Interviewer: Which surface does the binder cover on this target, a PadR-like transcriptional regulator from Deinococcus?

Designer: Mainly two helical stretches and their adjoining loops, where small hydrophobic side chains lie among polar and charged ones. The structures and binding effects we discuss are all computed, so none is an experimental result.

Interviewer: The target is: MPPRMTPQTIAVLLALAQDFDHDHYGFDLLRQTGLQSGTVYPALIRLETHGLVRHFWEEIDPTQAGRPRRRLYRLTASGIELARQLQGRQTGQGVGALA

The starting antibody Fv is: VH: EVQLVQSGAEVKKPGASVKVSCKASGYTFTVSSIYWVRQAPGQGLEWIGEIVILTGRTNFNEKFKSRATLTVDTSTSTAYLELSSLRSEDTAVYYCARGLKSSYWGQGTLVTVSS VL: DIQMTQSPSSLSASVGDRVTITCKASQNIDDYLAWFQQKPGKAPKGLIYSASSLQSGVPSRFSGSGSGTDFTLTISSLQPEDFATYYCQQYKSPPFTFGQGTKVEIK

Here is the predicted structure of the unmutated complex.
Amino acid sequence: MPPRMTPQTIAVLLALAQDFDHDHYGFDLLRQTGLQSGTVYPALIRLETHGLVRHFWEEIDPTQAGRPRRRLYRLTASGIELARQLQGRQTGQGVGALA
Amino acid sequence: EVQLVQSGAEVKKPGASVKVSCKASGYTFTVSSIYWVRQAPGQGLEWIGEIVILTGRTNFNEKFKSRATLTVDTSTSTAYLELSSLRSEDTAVYYCARGLKSSYWGQGTLVTVSS
Amino acid sequence: DIQMTQSPSSLSASVGDRVTITCKASQNIDDYLAWFQQKPGKAPKGLIYSASSLQSGVPSRFSGSGSGTDFTLTISSLQPEDFATYYCQQYKSPPFTFGQGTKVEIK
């Protein structure tokens, strides 16, 4: 069953779907959507809880890189399918039209 | 698939304004940003600014901030760059591109500013 | 503003050569670096994002490396269709500045 989703959660899902084969940092999603972190990160948690998104850590050694690992996000197969359904219904309209 | 189609070439006099359109198709317009970039004849690429479509937030290269306006019409999936107080050095090809990774570009719009 | 400096400004090479272009940022940009190819009269085309990730459909002879301030685009075996001008762009913080470009000419 598709989860009930706010317009902002749908926007985050669709932002991930635009390059679904890429790993996304949360920062990329903030830039892409223009939404605040207090909106984007709860949306990612909701999407992950519903099995639509997975997170994992960057494959670096923090000591060698001189920085902490960043959290990456990717759509699951279910997330990709839902995004395609939503895009098909939108036909060139964005998530803003839904809001 | 993904396309950004820009309005046609323009010829303007110094002091005038120009408005270039960029119609997007093949993706969800509102969950993206649009970059505007220009290229004077024989010169490199110069980033003008961006509009983040969902929120309407803009960022500009300071060089253009006082003269450039970025807008969108979500009902037509079209972005606009308006540049005012044109000078001869504004003669360039103006491009729109889908932001962040800049993977998709419009075909360019030549704007010529001459007396 | 973050300044992006490319070198060389131009080069000539033969088909089959290994070509290396560098891009230096005036401050740390992590891996927020993209590379573009532009042929005369055409819009730029994205090649590389996140310093080293290939855009879809870009031939594997193109590769990117670097992090922080020093970045490299490599073409392992230059082909006739690779003569073009190449640009780097940082997208860490606005304004998202470009390097001045490197023109690659085929001998």

Designer: Numbering runs sequentially along each chain. Antibody residues are labelled heavy or light, and all others belong to the target. Each step is compared with the parent, the best design so far.

Interviewer: What happens to binding with heavy Tyr27 to Asn and heavy Ser32 to Asn?

Designer: It likely goes far down. In the parent, both CDR-H1 residues graze Gln18, and the serine also brushes Gln32. The variant cannot be placed reliably. Losing the ring might unsettle the loop, but such faint contacts explain little.

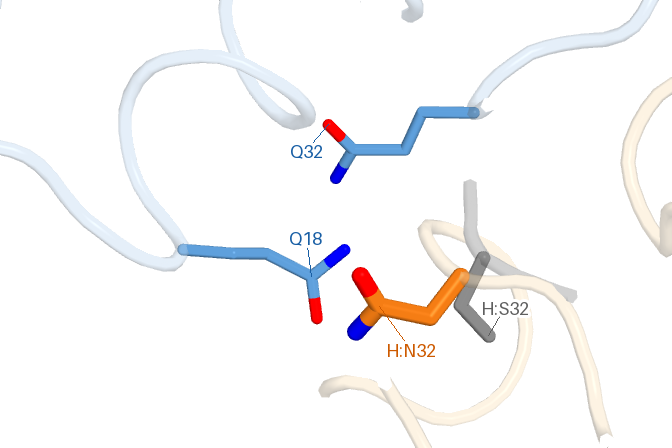
Heavy Ser32 to Asn, laid onto the parent's pose near Gln18 and Gln32, with the old side chain gray, the new one orange and target residues blue. In every panel, a dashed line is a polar contact in that particular model; the text follows the consensus of the predictions, so the two can differ.

Interviewer: What are heavy Thr28 to Asn, heavy Lys101 to Ser and light Phe96 to Leu likely to do to binding?

Designer: Likely diminish it greatly. The threonine lies loosely by Leu14, Gln18 and Gln87, the lysine skims His22 and His24, and the CDR-L3 phenylalanine rests against Arg31. No dependable pose emerges. The ring makes the firmest of those contacts, though the blame cannot be assigned.

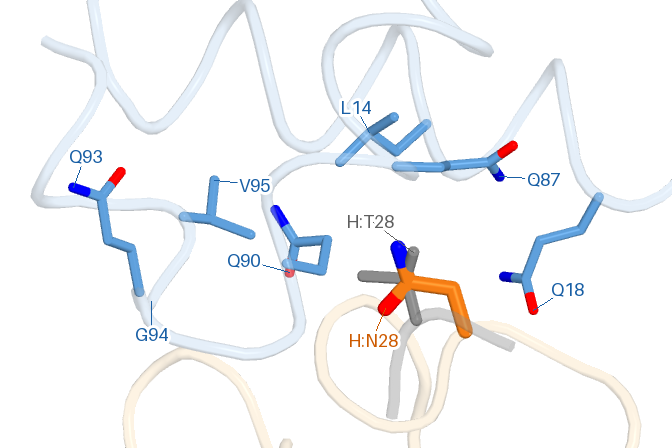
Heavy Thr28 to Asn, with Leu14, Gln18 and Gln87.

Interviewer: Judge heavy Tyr27 to Phe with heavy Thr28 to Asn. Does binding drop?

Designer: No, it is predicted to climb. Both positions go from grazing Gln18 to engaging it, the phenylalanine by packing and the asparagine through a backbone hydrogen bond. Heavy Ser32 also bonds to Gln18, while heavy Val31 and heavy Arg98 stop doing so. The pair may seat CDR-H1 better, and both mutations enter the parent.

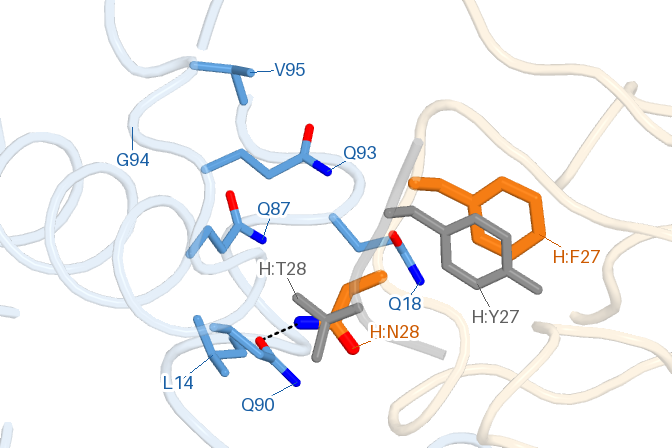
Heavy Tyr27 to Phe and heavy Thr28 to Asn, with Leu14, Gln18 and Gln87.

Interviewer: How do heavy Arg98 to Asn and light Gln55 to Asn alter recognition?

Designer: Predicted recognition worsens sharply, leaving no trustworthy pose. The CDR-H3 arginine lies against Gln18 and forms a salt bridge with Asp19, whereas the CDR-L2 glutamine has no stable contact. I suspect the arginine's loss, since asparagine lacks its reach and charge.

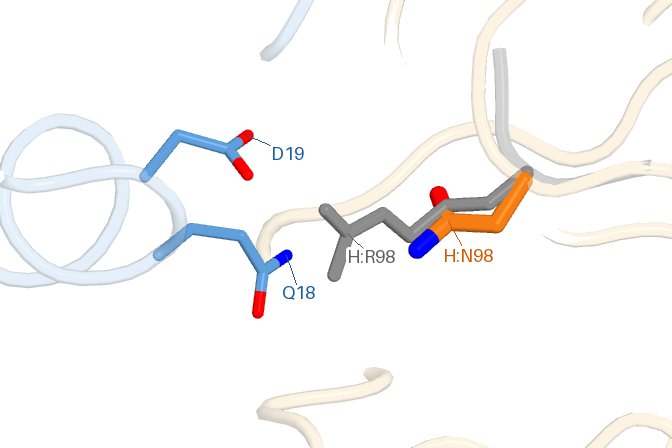
Heavy Arg98 to Asn, laid onto the parent's pose beside Gln18 and Asp19.

Interviewer: Predict which way affinity shifts with heavy Arg98 to Ser, heavy Leu100 to Lys and light Tyr91 to His.

Designer: Downward, and likely a long way. The Asp19 salt bridge is sacrificed again, along with a leucine that leans on Asp28 and Gln32 and a tyrosine that skims Arg31. The pose becomes uncertain. Positive charge near Arg31 could add to the trouble, but no cause is isolated.

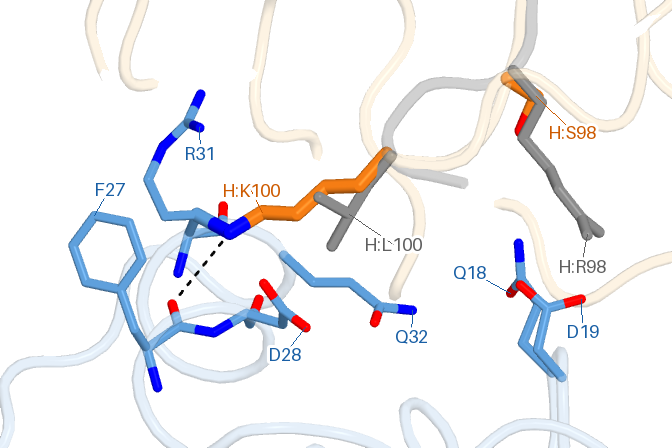
Heavy Arg98 to Ser and heavy Leu100 to Lys, with Gln18, Asp19, Asp28, Arg31 and Gln32.

Interviewer: Light Asp31 to Val would impair recognition. True?

Designer: Not true; it is predicted to improve. This CDR-L1 aspartate bonds to Tyr25 and pairs with Arg67 and Arg70, but sits near the like-charged Glu58. Valine instead nestles against Tyr25 and Arg67, while light Asp30 takes up the Arg70 bridge. Light Tyr32 also gains packing with Tyr25, and light Lys92 with Phe27. Less repulsion and better packing plausibly outweigh the lost bonds. The valine is kept.

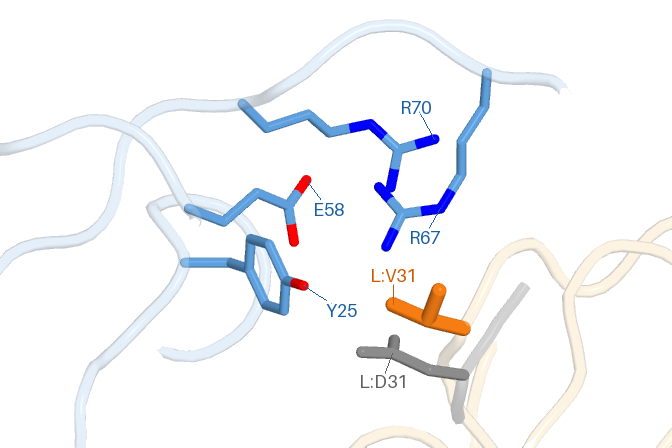
Light Asp31 to Val, with Tyr25, Glu58, Arg67 and Arg70.

Interviewer: What happens to binding with light Asp30 to Asn and light Phe96 to Lys?

Designer: It likely falls steeply. The Arg70 salt bridge becomes a hydrogen bond, and the lysine finds no lasting partner where the ring lay against Arg31. Either could hurt, as one removes a complementary charge and the other puts a like charge near an arginine.

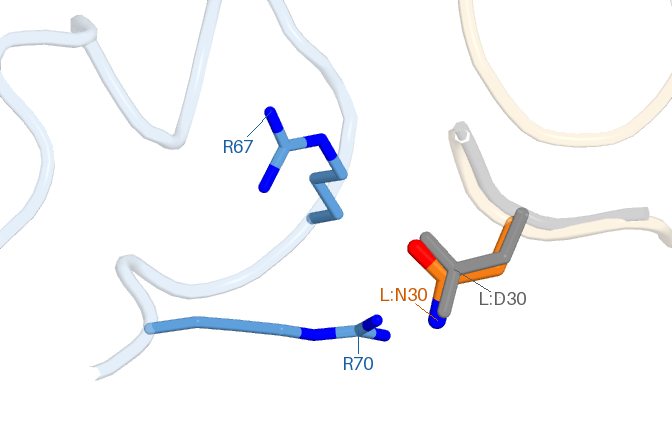
Light Asp30 to Asn, with Arg67 and Arg70.

Interviewer: What are heavy Ser32 to Ile and light Lys92 to Gly likely to do?

Designer: Likely diminish binding. Isoleucine touches Gln18 but cannot offer the serine's hydroxyl for hydrogen bonding, and glycine gives up most of the CDR-L3 lysine's packing with Phe27. New hydrogen bonds elsewhere apparently fail to compensate.

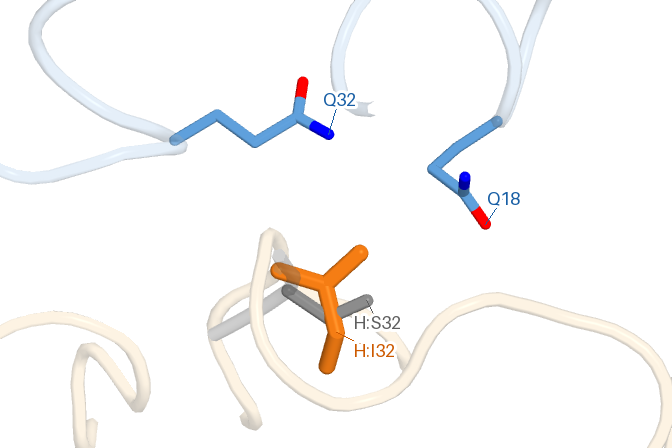
Heavy Ser32 to Ile, with Gln18 and Gln32.

Interviewer: Judge heavy Leu54 to Val, heavy Thr55 to Val and heavy Leu100 to Gly together. Does binding drop?

Designer: Yes, a large drop is predicted. In CDR-H2, the leucine reaches Ala11, Thr33, Leu35, Val95 and Leu98, but the shorter valine retains only Leu35. Heavy position 55 slips off Gly34, and the glycine scarcely meets Asp28. CDR-H1 loses contacts too. Trimming both leucines probably leaves the interface underfilled.

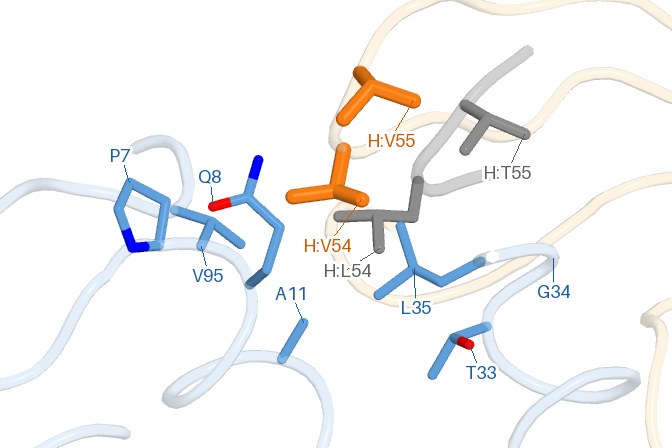
Heavy Leu54 to Val and heavy Thr55 to Val, with Ala11, Thr33, Gly34 and Leu35.

Interviewer: How do heavy Thr55 to Val, heavy Lys101 to Leu and light Tyr49 to Phe alter recognition?

Designer: Recognition is predicted to improve. Valine keeps the threonine's contact with Gly34, and the framework phenylalanine keeps the tyrosine's with His22, so those hydroxyls seem dispensable. Leucine surrenders the lysine's His24 hydrogen bond and Asp28 salt bridge, but fits against Asp19, His24 and Asp28, while heavy Ser102 gains a bond to Asp19. Exposed salt bridges often contribute little, so packing may be the better trade. All three carry forward and share the credit.

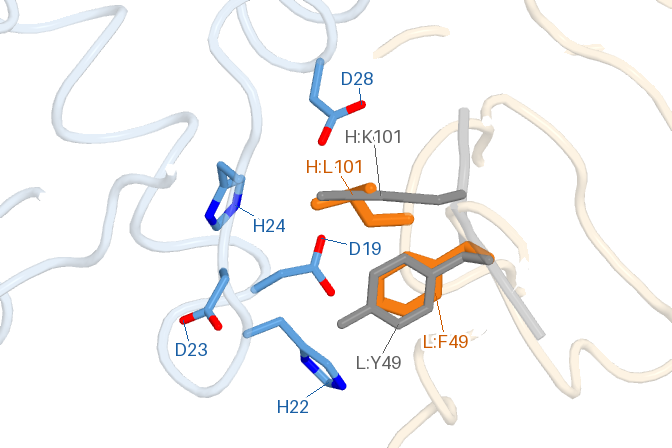
Heavy Lys101 to Leu and light Tyr49 to Phe, with Asp19, His22, His24 and Asp28.

Interviewer: Which way does affinity shift with heavy Val31 to Ile and heavy Leu100 to Gln?

Designer: Likely far downward. Isoleucine keeps Ala11 and Leu14 but loses the valine's Gln18 contact and backbone bond to Gln32. Glutamine only brushes Arg31, where leucine presses against both Arg31 and Gln32. The antibody shifts, and heavy Glu50 loses its salt bridge to Arg31. Extra bulk, extra polarity or both could be responsible.

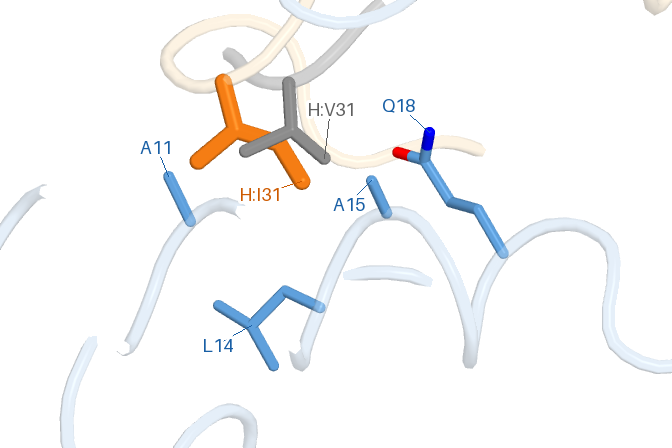
Heavy Val31 to Ile, with Ala11, Leu14, Ala15 and Gln18.

Interviewer: Light Tyr32 to Val with light Ser50 to Pro would impair recognition. True?

Designer: True, and severely in the prediction. The tyrosine spans Tyr25 and Phe27 and hydrogen-bonds to Arg70, while valine keeps only Phe27. Proline sits closer against Tyr25 than serine does, but may constrain CDR-L2. Heavy Leu101 also loses its hold on His24 and Asp28.

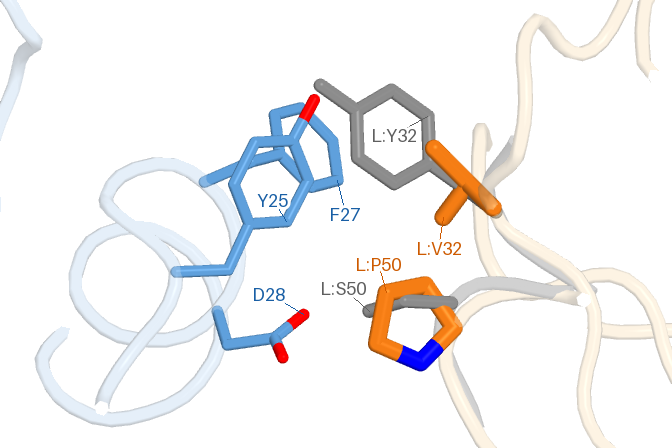
Light Tyr32 to Val and light Ser50 to Pro, with the parent laid onto the new pose beside Tyr25, Phe27 and Asp28.

Interviewer: What happens to binding with heavy Leu100 to Tyr?

Designer: It likely goes down. Tyrosine still contacts Arg31 and Gln32, but the bridge from heavy Glu50 to Arg31 disappears, as does some light-chain packing with Tyr25 and Phe27. The larger ring seems to disturb its neighbours.

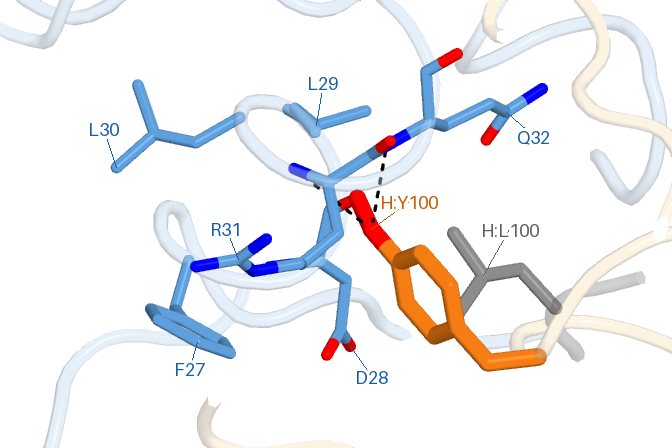
Heavy Leu100 to Tyr, with Phe27, Asp28, Arg31 and Gln32.

Interviewer: What's heavy Glu50 to Ile likely to do?

Designer: Likely weaken binding greatly. Isoleucine cannot replace the CDR-H2 glutamate's salt bridge to Arg31 and makes no persistent contact. The pose moves, and CDR-H1 loses contacts with Leu14 and Gln18. This lone mutation suggests that the charge pair anchors the antibody.

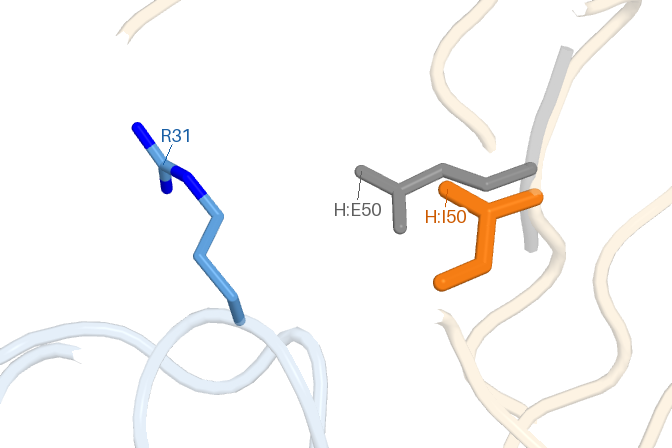
Heavy Glu50 to Ile, with the parent laid onto the new pose beside Arg31.

Interviewer: Judge light Phe96 to Tyr. Does binding drop?

Designer: No, predicted binding holds about steady. The ring still lies against Arg31, and the added hydrogen bond to it brings no clear gain, perhaps because it merely replaces one with water. The parent keeps phenylalanine.

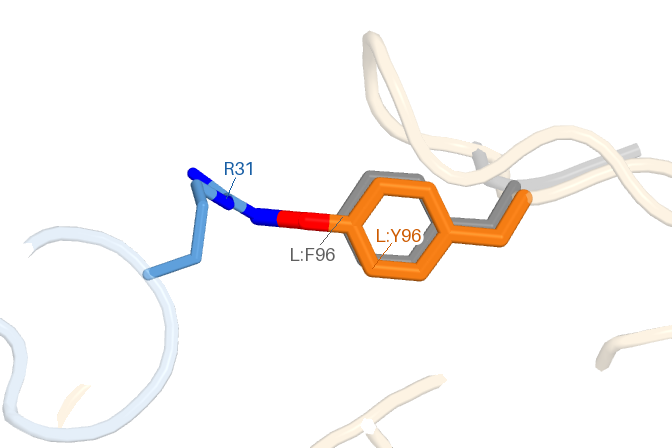
Light Phe96 to Tyr, with Arg31.

Interviewer: Which design comes out best overall?

Designer: The one combining heavy Tyr27 to Phe, Thr28 to Asn, Thr55 to Val and Lys101 to Leu with light Asp31 to Val and Tyr49 to Phe. It is predicted to bind far better than the start, with a confidently modelled interface.

Its sequence is: VH: EVQLVQSGAEVKKPGASVKVSCKASGFNFTVSSIYWVRQAPGQGLEWIGEIVILVGRTNFNEKFKSRATLTVDTSTSTAYLELSSLRSEDTAVYYCARGLLSSYWGQGTLVTVSS VL: DIQMTQSPSSLSASVGDRVTITCKASQNIDVYLAWFQQKPGKAPKGLIFSASSLQSGVPSRFSGSGSGTDFTLTISSLQPEDFATYYCQQYKSPPFTFGQGTKVEIK

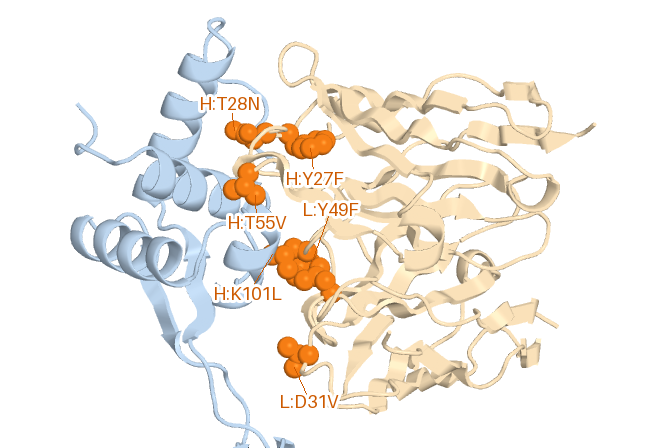
The final complex, with the target pale blue, the antibody pale orange and side chains that differ from the start as orange spheres.

Interviewer: So what does this target want from a binder?

Designer: The predictions favor surrounding Arg31 with an acid at heavy 50, an aromatic ring at light 96 and leucine at heavy 100. Around Gln18 they favor heavy Phe27, Asn28, Val31 and Ser32, with heavy Arg98 pairing with Asp19. Nonpolar side chains suit heavy 54 and 55 near Leu35 and Gly34, heavy 101 near His24, and light 49 near His22. Light Val31 and Tyr32 cover Tyr25, light Lys92 meets Phe27, and light Asp30 balances Arg70.

The clearest things to avoid are removing the acid at heavy 50, putting a bulky ring at heavy 100, and keeping an acid at light 31 near Glu58. The predictions also disfavor shrinking the packing residues, replacing heavy Arg98 and adding positive charge near Arg31, though that evidence comes from combined mutations.